The target was a thiol-disulfide isomerase or thioredoxin from Alcanivoracaceae.

Target sequence: MRFLRVLVLLAVPWLAIAQPPFSPELQADAKVIYVDFWASWCGPCRRSFPWLNHMQAKYGEKGFTVIGVNVDPSREDAQLFLDKYPATFPLVYDPDGELATRYALQGMPSSILLGADGEELSRHIGFSEKHKDDYEQEIVRLLEAKQ

Starting binder sequence: EELKYAKAEIVEERERGPGEKELRLLVEAENGRGKIYDVPVHISRNKKNGKLLIFVSPEPVDDDDDDDDEEEYEEIEKLVIRELRREVRRIFSQ

The two are predicted to dock like this:
């Protein structure tokens, strides 16, 4: 009977295995990972970096980490930005856009909040100083949900 | 309420390297009644698979906006990316 093979194959692809989205060196023991996609030519990214540094310092010991994903093809352009707007959080360089494509991100800045196993918890398009208290409240709620 | 774009104009275009361009668009959102967005765009072609990567960063031109609307930014991103994908052959010619 050939019918059973087709049913099994169709079921397996839907049970995608959850896996850590980043190496242990980057995400460590984080319960909530704030993935910030940025570029050197992105104006609002200049405003988000000080806030991200503050969030990393404030919530790092509670299982929160920021990972900045740079999409510039040129490391020199990224470095010029970082010389003016330093990051205190880990950086990943995505010059071929593989991570940005994985998450279907085309706007800068964009932020995705992930669990330790790569589950998407939330995402934000853009960065607004007016809403940074709302962004922080969401980080707190997600950390509390992961206790 | 659905955002409609009234017009988009490329105001800067710069070659950055093989298969890489920077554009800067001005986009007037029709439902915003004259609200103008400055939209820097970075376009590159992935060397391994030939796919087009388009990144955008919309920002209102005027500082007197009452509120940043995430849905409005998303609609502008979608509109700009769709228009640029249609124009890809012209954009990368020469």

All structures and binding outcomes here were predicted by computation, and none was measured.

Trial 1 changed Leu53 to Lys and Ser57 to Met in the binder's fourth strand. Leu53 had grazed the target's Asp96, Gly97 and Thr101, while Ser57 lay against Trp41 and Met108 and hydrogen-bonded to the latter's backbone. The pair left a much weaker predicted binder, so the starting design remained the baseline. Lys53 reached the backbone of the target's Pro95, but Met57 lacked serine's hydrogen bond, and backbone bonds to the target's Gln106 and Lys130 disappeared. The longer side chains may have displaced the strand.

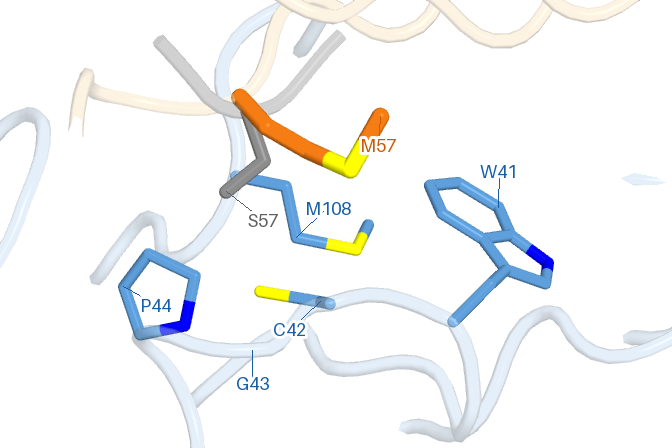
Ser57 to Met near the target's Trp41, Cys42 and Met108, with the old side chain gray, the new one orange and target residues blue. The close-ups each come from a single predicted structure, whose polar contacts are dashed; the text follows the consensus of the predictions, so the two can differ.

Trial 2 changed Arg16 to Asn in the first strand and Arg85 to Asn in the helix. Arg16 had formed a salt bridge with the target's Asp77, and Arg85 had brushed Gln106. Here the substitutions lowered predicted binding. Neither asparagine held a steady contact, and the binder's Glu20 left the target's Pro73. A short, neutral amide cannot replace a salt bridge, which plausibly contributed.

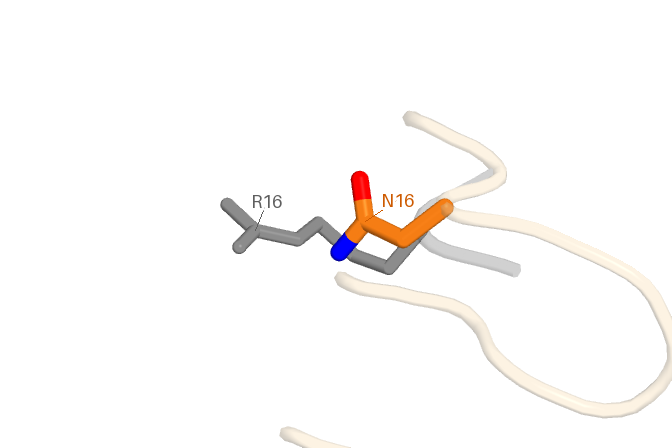
Arg16 to Asn, with the old binder laid onto the new pose and no target residue near enough to draw.

Trial 3 changed Ile54 to Leu, Phe55 to Thr, Glu70 to Asp and Arg85 to Lys. Ile54's backbone had bonded to the target's Gln106, which Arg85 grazed, and the helix residue Glu70 had met His124 and Ile125. Phe55 had nestled among the target's Trp41, Val71, Ala100, Gln106 and Met108. The takeaway was that predicted binding deteriorated sharply. No reliable pose emerged, so the cause was uncertain, though threonine could hardly cover the same largely hydrophobic patch.

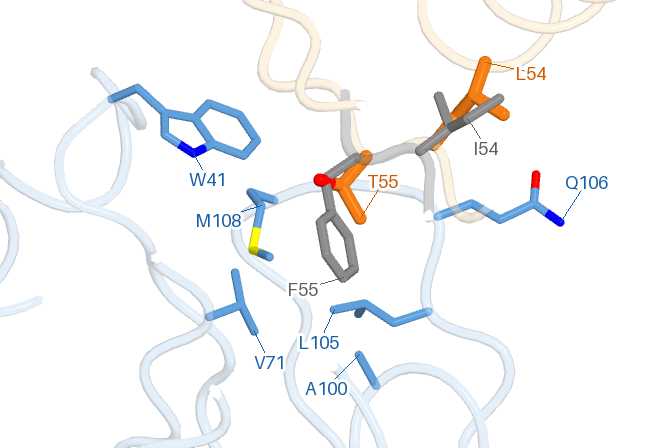
Phe55 to Thr and Ile54 to Leu, with the target's Trp41, Val71, Gln106 and Met108.

Trial 4 changed Pro40 to Ala in the third strand and Glu74 to Gln in the helix, where they had rested on the target's Trp41 and Ile125, respectively. This gave a stronger predicted binder, which became the baseline. Both contacts persisted, and the binder's Lys48 now lay against its salt-bridge partner, the target's Glu98. Alanine may have suited the strand better, or a neutral amide the hydrophobic Ile125, but the effects could not be separated.

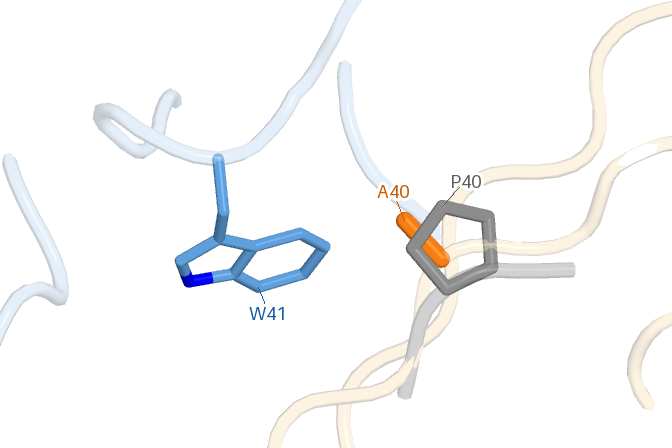
Pro40 to Ala beside the target's Trp41.

Trial 5 changed Lys47 to Tyr, Leu53 to Met, Ser57 to Lys and Gln74 to Arg. The loop residue Lys47 had touched the target's Asp96, with Leu53 glancing off the same region. Ser57 had sat against the target's Trp41, Cys42 and Met108, and Gln74 against Ile125. Here modelled binding fell steeply. The complex could not be placed with confidence, although a long, charged lysine in serine's confined site was one suspect.

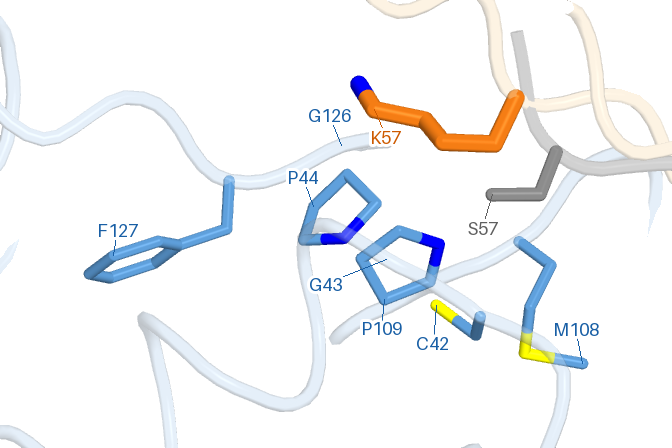
Ser57 to Lys near the target's Cys42, Pro44 and Met108.

Trial 6 changed Ile54 to Tyr and Glu70 to Tyr, residues that had hydrogen-bonded to the target's Gln106 and Ile125, respectively. The result was a large deterioration in predicted binding. Tyr54 only skimmed Gln106, and Tyr70 leaned on Ile125 without bonding to its backbone. The bulky rings apparently offered too little to repay the lost hydrogen bonds.

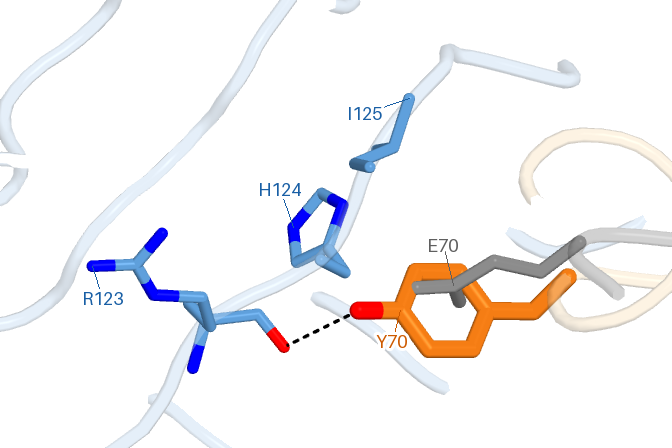
Glu70 to Tyr beside the target's Arg123, His124 and Ile125.

Trial 7 changed Glu20 to Asp and Leu53 to Phe. Glu20, in the second strand, had rested on the target's Pro73, and Leu53 had lightly touched the region around Gly97. These left the binder much weaker in the prediction. The shorter Asp20 scarcely reached Pro73, while Phe53 pressed on the target's Asp96 and Gly97. The binder's His42 gained a hydrogen bond to the target's Trp41, but Lys48 no longer lay against Glu98. Closer contact at position 53 was therefore no guarantee of a better fit.

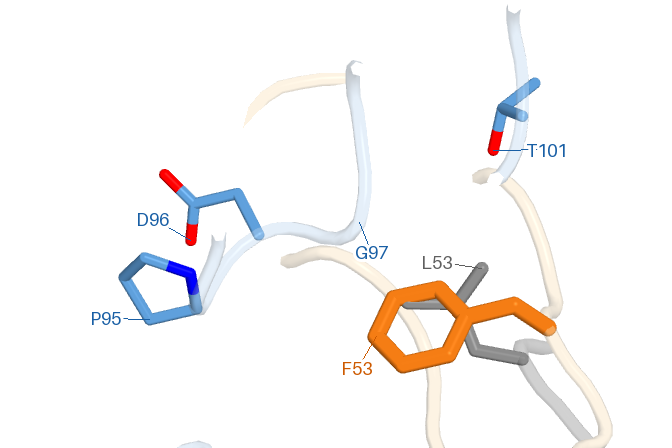
Leu53 to Phe near the target's Asp96, Gly97 and Thr101.

Trial 8 changed Arg16 to Glu, Lys48 to Arg, Asp66 to Glu and Glu70 to Gln. The first two had formed salt bridges with the target's Asp77 and Glu98, and the others had hydrogen-bonded to Lys130 and Ile125. Here the set reduced predicted binding. Arg48, Glu66 and Gln70 preserved their polar contacts, but Glu16 put a negative charge near the target's Asp77, making repulsion the likeliest explanation.

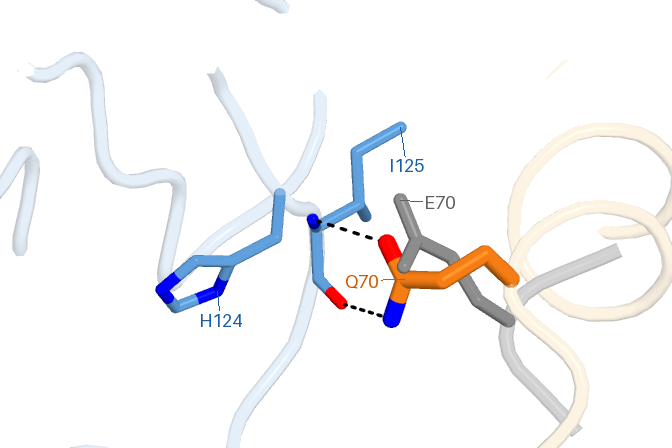
Glu70 to Gln beside the target's His124 and Ile125.

Trial 9 changed Arg16 to Lys, Glu20 to Ala, Leu53 to Phe and Val56 to Ile. The first three had met the target at Asp77, Pro73 and around Gly97, while Val56 paired backbone to backbone with Gln106 and Met108. In sum, expected binding deteriorated greatly. Ile56 kept the pairing and Phe53 lay on the target's Gly97 and Ala100, but Lys16 and Ala20 lost steady contact, and Ile54 lost its backbone bond. Positive charge alone seemed insufficient at position 16 in this combination.

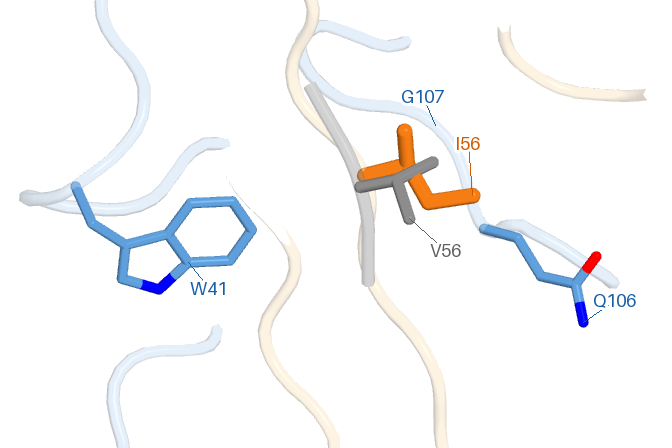
Val56 to Ile with the target's Trp41, Gln106 and Gly107.

Trial 10 changed Arg16 to Leu and Val56 to Ala, at the salt bridge to the target's Asp77 and the backbone pairing with Gln106 and Met108. This made a far weaker predicted binder. Leu16 found no steady partner, Ala56 bonded only to Met108, and the binder's Ile54, Glu20 and His42 also lost contacts. Alanine favors strands less than valine does, so the pairing may have loosened.

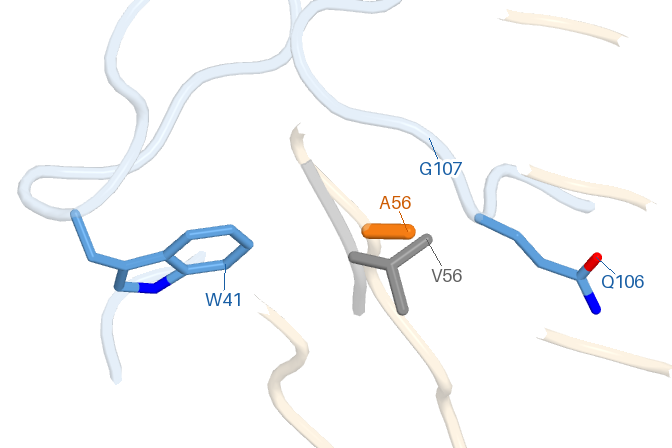
Val56 to Ala with the target's Trp41, Gln106 and Gly107.

Trial 11 changed Ala40 to Ser, Ser57 to Ala, Gln74 to Arg and Ile81 to Val. Positions 40 and 57 had both touched the target's Trp41, while the two helix residues rested on Ile125 and Gln106. Here predicted binding stayed about level, and the baseline was kept. Ser40, Arg74 and Val81 retained their partners. Ala57 lost its hydrogen bond and its contact with Trp41 but still fitted against the target's Cys42 and Met108, suggesting that smallness mattered more than the hydroxyl.

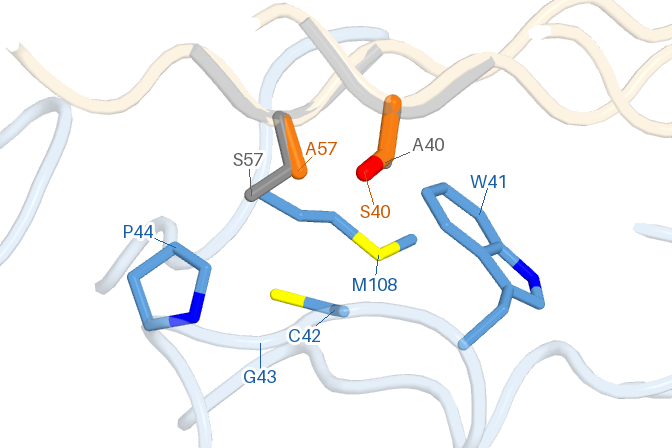
Ser57 to Ala and Ala40 to Ser near the target's Trp41, Cys42 and Met108.

Trial 12 changed Glu22 to Lys in the second strand and Phe55 to Glu. Glu22 had only grazed the target's Trp41, whereas Phe55 occupied the patch beside it. The upshot was a severe decline in predicted binding. Lys22 made no steady contact, and Glu55 retained only Trp41. The helix gained contacts, but the binder let go of the target's Asp77 and Pro73. A carboxylate probably suited the hydrophobic patch poorly.

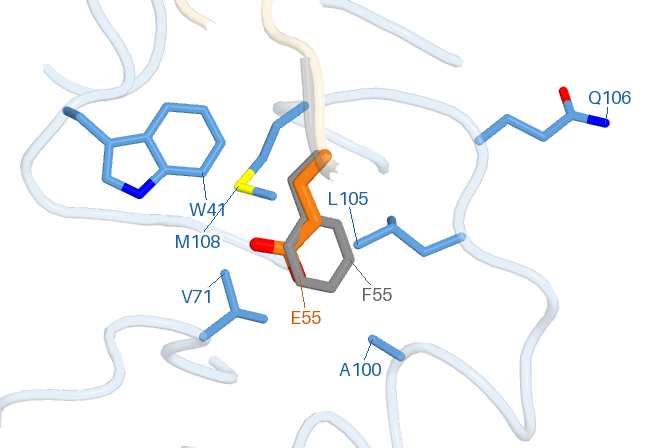
Phe55 to Glu among the target's Trp41, Val71, Ala100 and Met108.

Trial 13 changed Val56 to Phe, in the paired strand, and Asp68 to Glu, in a loop where it had hydrogen-bonded to the target's Ser128. The binder was predicted to be about equally good, and neither substitution was kept. Phe56 preserved the pairing and leaned on the target's Gln106 and Gly107, while Glu68 bonded to Phe127, Ser128 and Tyr135. Helix contacts lost at the target's Ile125 and Gln106 may have offset these gains.

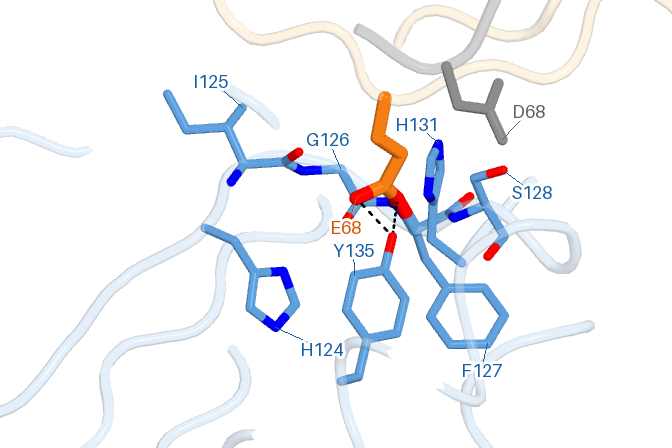
Asp68 to Glu near the target's Phe127, Ser128 and Tyr135, with the old binder laid onto the new pose.

Trial 14 changed Ser57 to Ala, Asp62 to Thr, Asp68 to Lys and Ile81 to Val. The loop residue Asp62 had no steady partner, and the others had contacted the target at Met108, Ser128 and Gln106, respectively. Here modelled binding held roughly steady, leaving the baseline unchanged. Ala57 and Val81 stayed snug, Thr62 remained free, and Lys68 merely brushed the target's Phe127. The bond to Ser128 thus appeared dispensable.

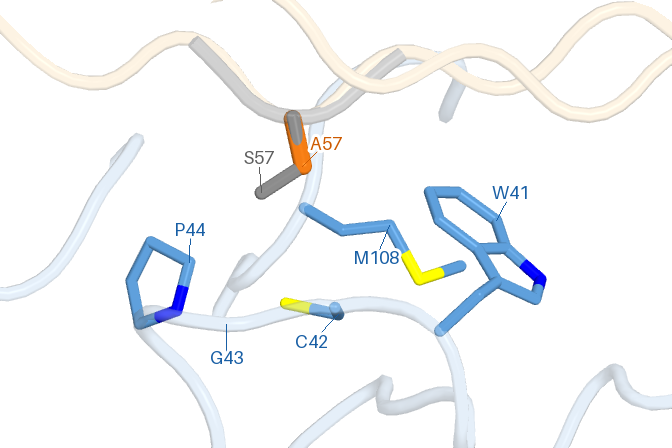
Ser57 to Ala against the target's Trp41, Cys42 and Met108.

Trial 15 changed Ala40 to Trp, Lys47 to His, Phe55 to Met and Ser57 to Ile. Lys47 had touched the target's Asp96, and the other three had clustered around Trp41. The lesson was that predicted binding worsened greatly. Trp40 lost steady contact, and His47 hardly reached Asp96. Met55 traded the target's Val71 and Ala100 for Leu105 and Gly107, while Ile57 added Pro44 but lacked the hydrogen bond. Extra bulk at positions 40 and 57 may have disturbed the fit.

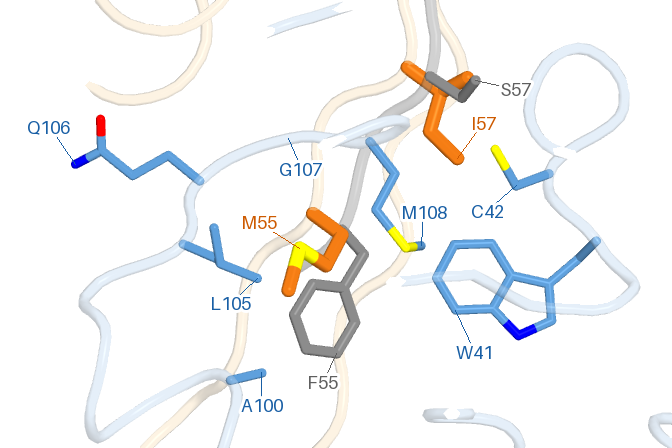
Phe55 to Met and Ser57 to Ile near the target's Trp41, Cys42 and Met108.

Trial 16 changed Arg24 to Lys and Val41 to Ala in the strands, Asp67 to Pro in the loop and Ile81 to Val in the helix. Only Ile81 had a steady partner, the target's Gln106. The set left a stronger predicted binder and became the baseline. Val81 kept that contact, Lys24 stayed free, Ala41 grazed the target's Trp41, and Pro67 skimmed Ser128, Lys130 and His131. Such light contacts did not explain the gain, though proline may have stiffened the acidic loop.

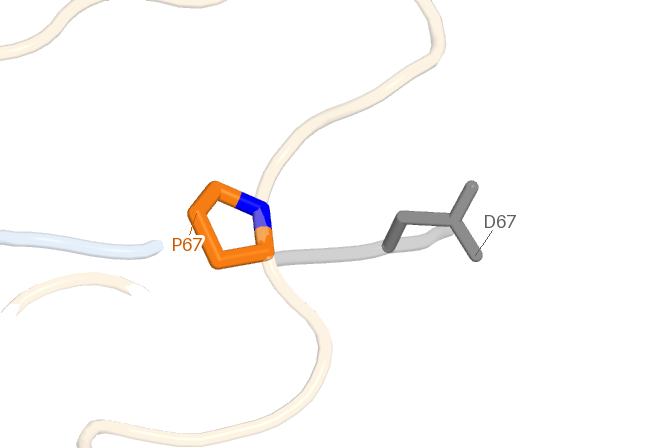
Asp67 to Pro, with no target residue near enough to draw.

Trial 17 changed Glu20 to Phe, Phe55 to Met, Pro67 to Arg and Tyr73 to Leu. Glu20 had rested on the target's Pro73 and Phe55 in the hydrophobic patch, while Pro67 had brushed the Lys130 loop and Tyr73, in the helix, Ile125 and Phe127. Here predicted binding dropped. Phe20 kept Pro73, and Arg67 and Leu73 made only glancing contacts. Met55 again missed the target's Val71 and Ala100, and the binder's Asp68 lost a salt bridge to Lys130. Either loss could have contributed.

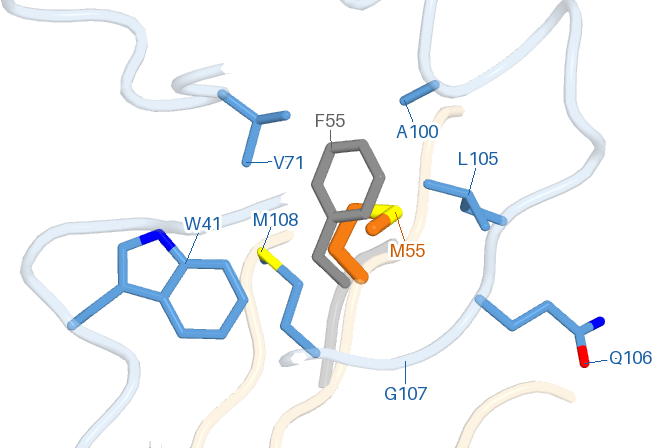
Phe55 to Met among the target's Trp41, Val71, Ala100 and Met108.

The best design came from trial 16 and carried Arg24 to Lys, Pro40 to Ala, Val41 to Ala, Asp67 to Pro, Glu74 to Gln and Ile81 to Val. It was predicted to bind far better than the start, with a confidently modelled interface.

Final binder sequence: EELKYAKAEIVEERERGPGEKELKLLVEAENGRGKIYDVAAHISRNKKNGKLLIFVSPEPVDDDDDPDDEEEYQEIEKLVVRELRREVRRIFSQ

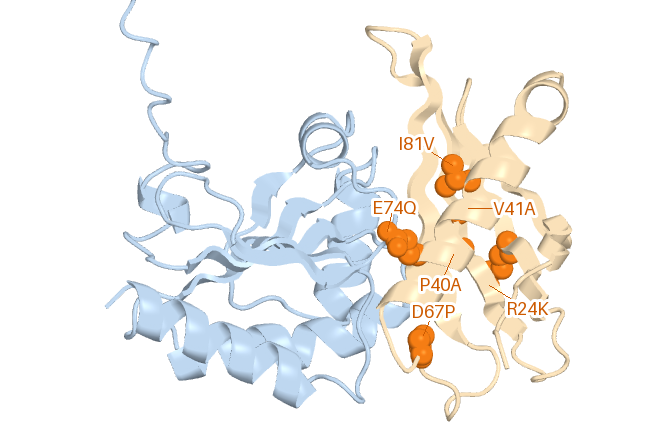
The final complex, with the target pale blue, the binder pale orange and side chains that differ from the start as orange spheres.

Although substitutions were never tested singly, the predictions favored a binder strand paired through position 56 with the target's Gln106 and Met108. They favored phenylalanine at 55, covering the target's Trp41, Val71 and Ala100, and small side chains at 40 and 57 beside Trp41. Around this core, the preferred binder set Arg16 against the target's Asp77, Glu20 on Pro73, Lys48 by Asp96 and Glu98, and Glu59 by Arg47. Its Glu70 and Gln74 lay on the target's Ile125, and its acidic loop, containing Pro67, met Lys130.

The predictions disfavored bulk at binder positions 40 and 57 and a polar side chain at 55. Every design that replaced Arg16, Glu20, Leu53, Ile54, Phe55 or Glu70 was also predicted to bind less well, even when it gained contacts elsewhere.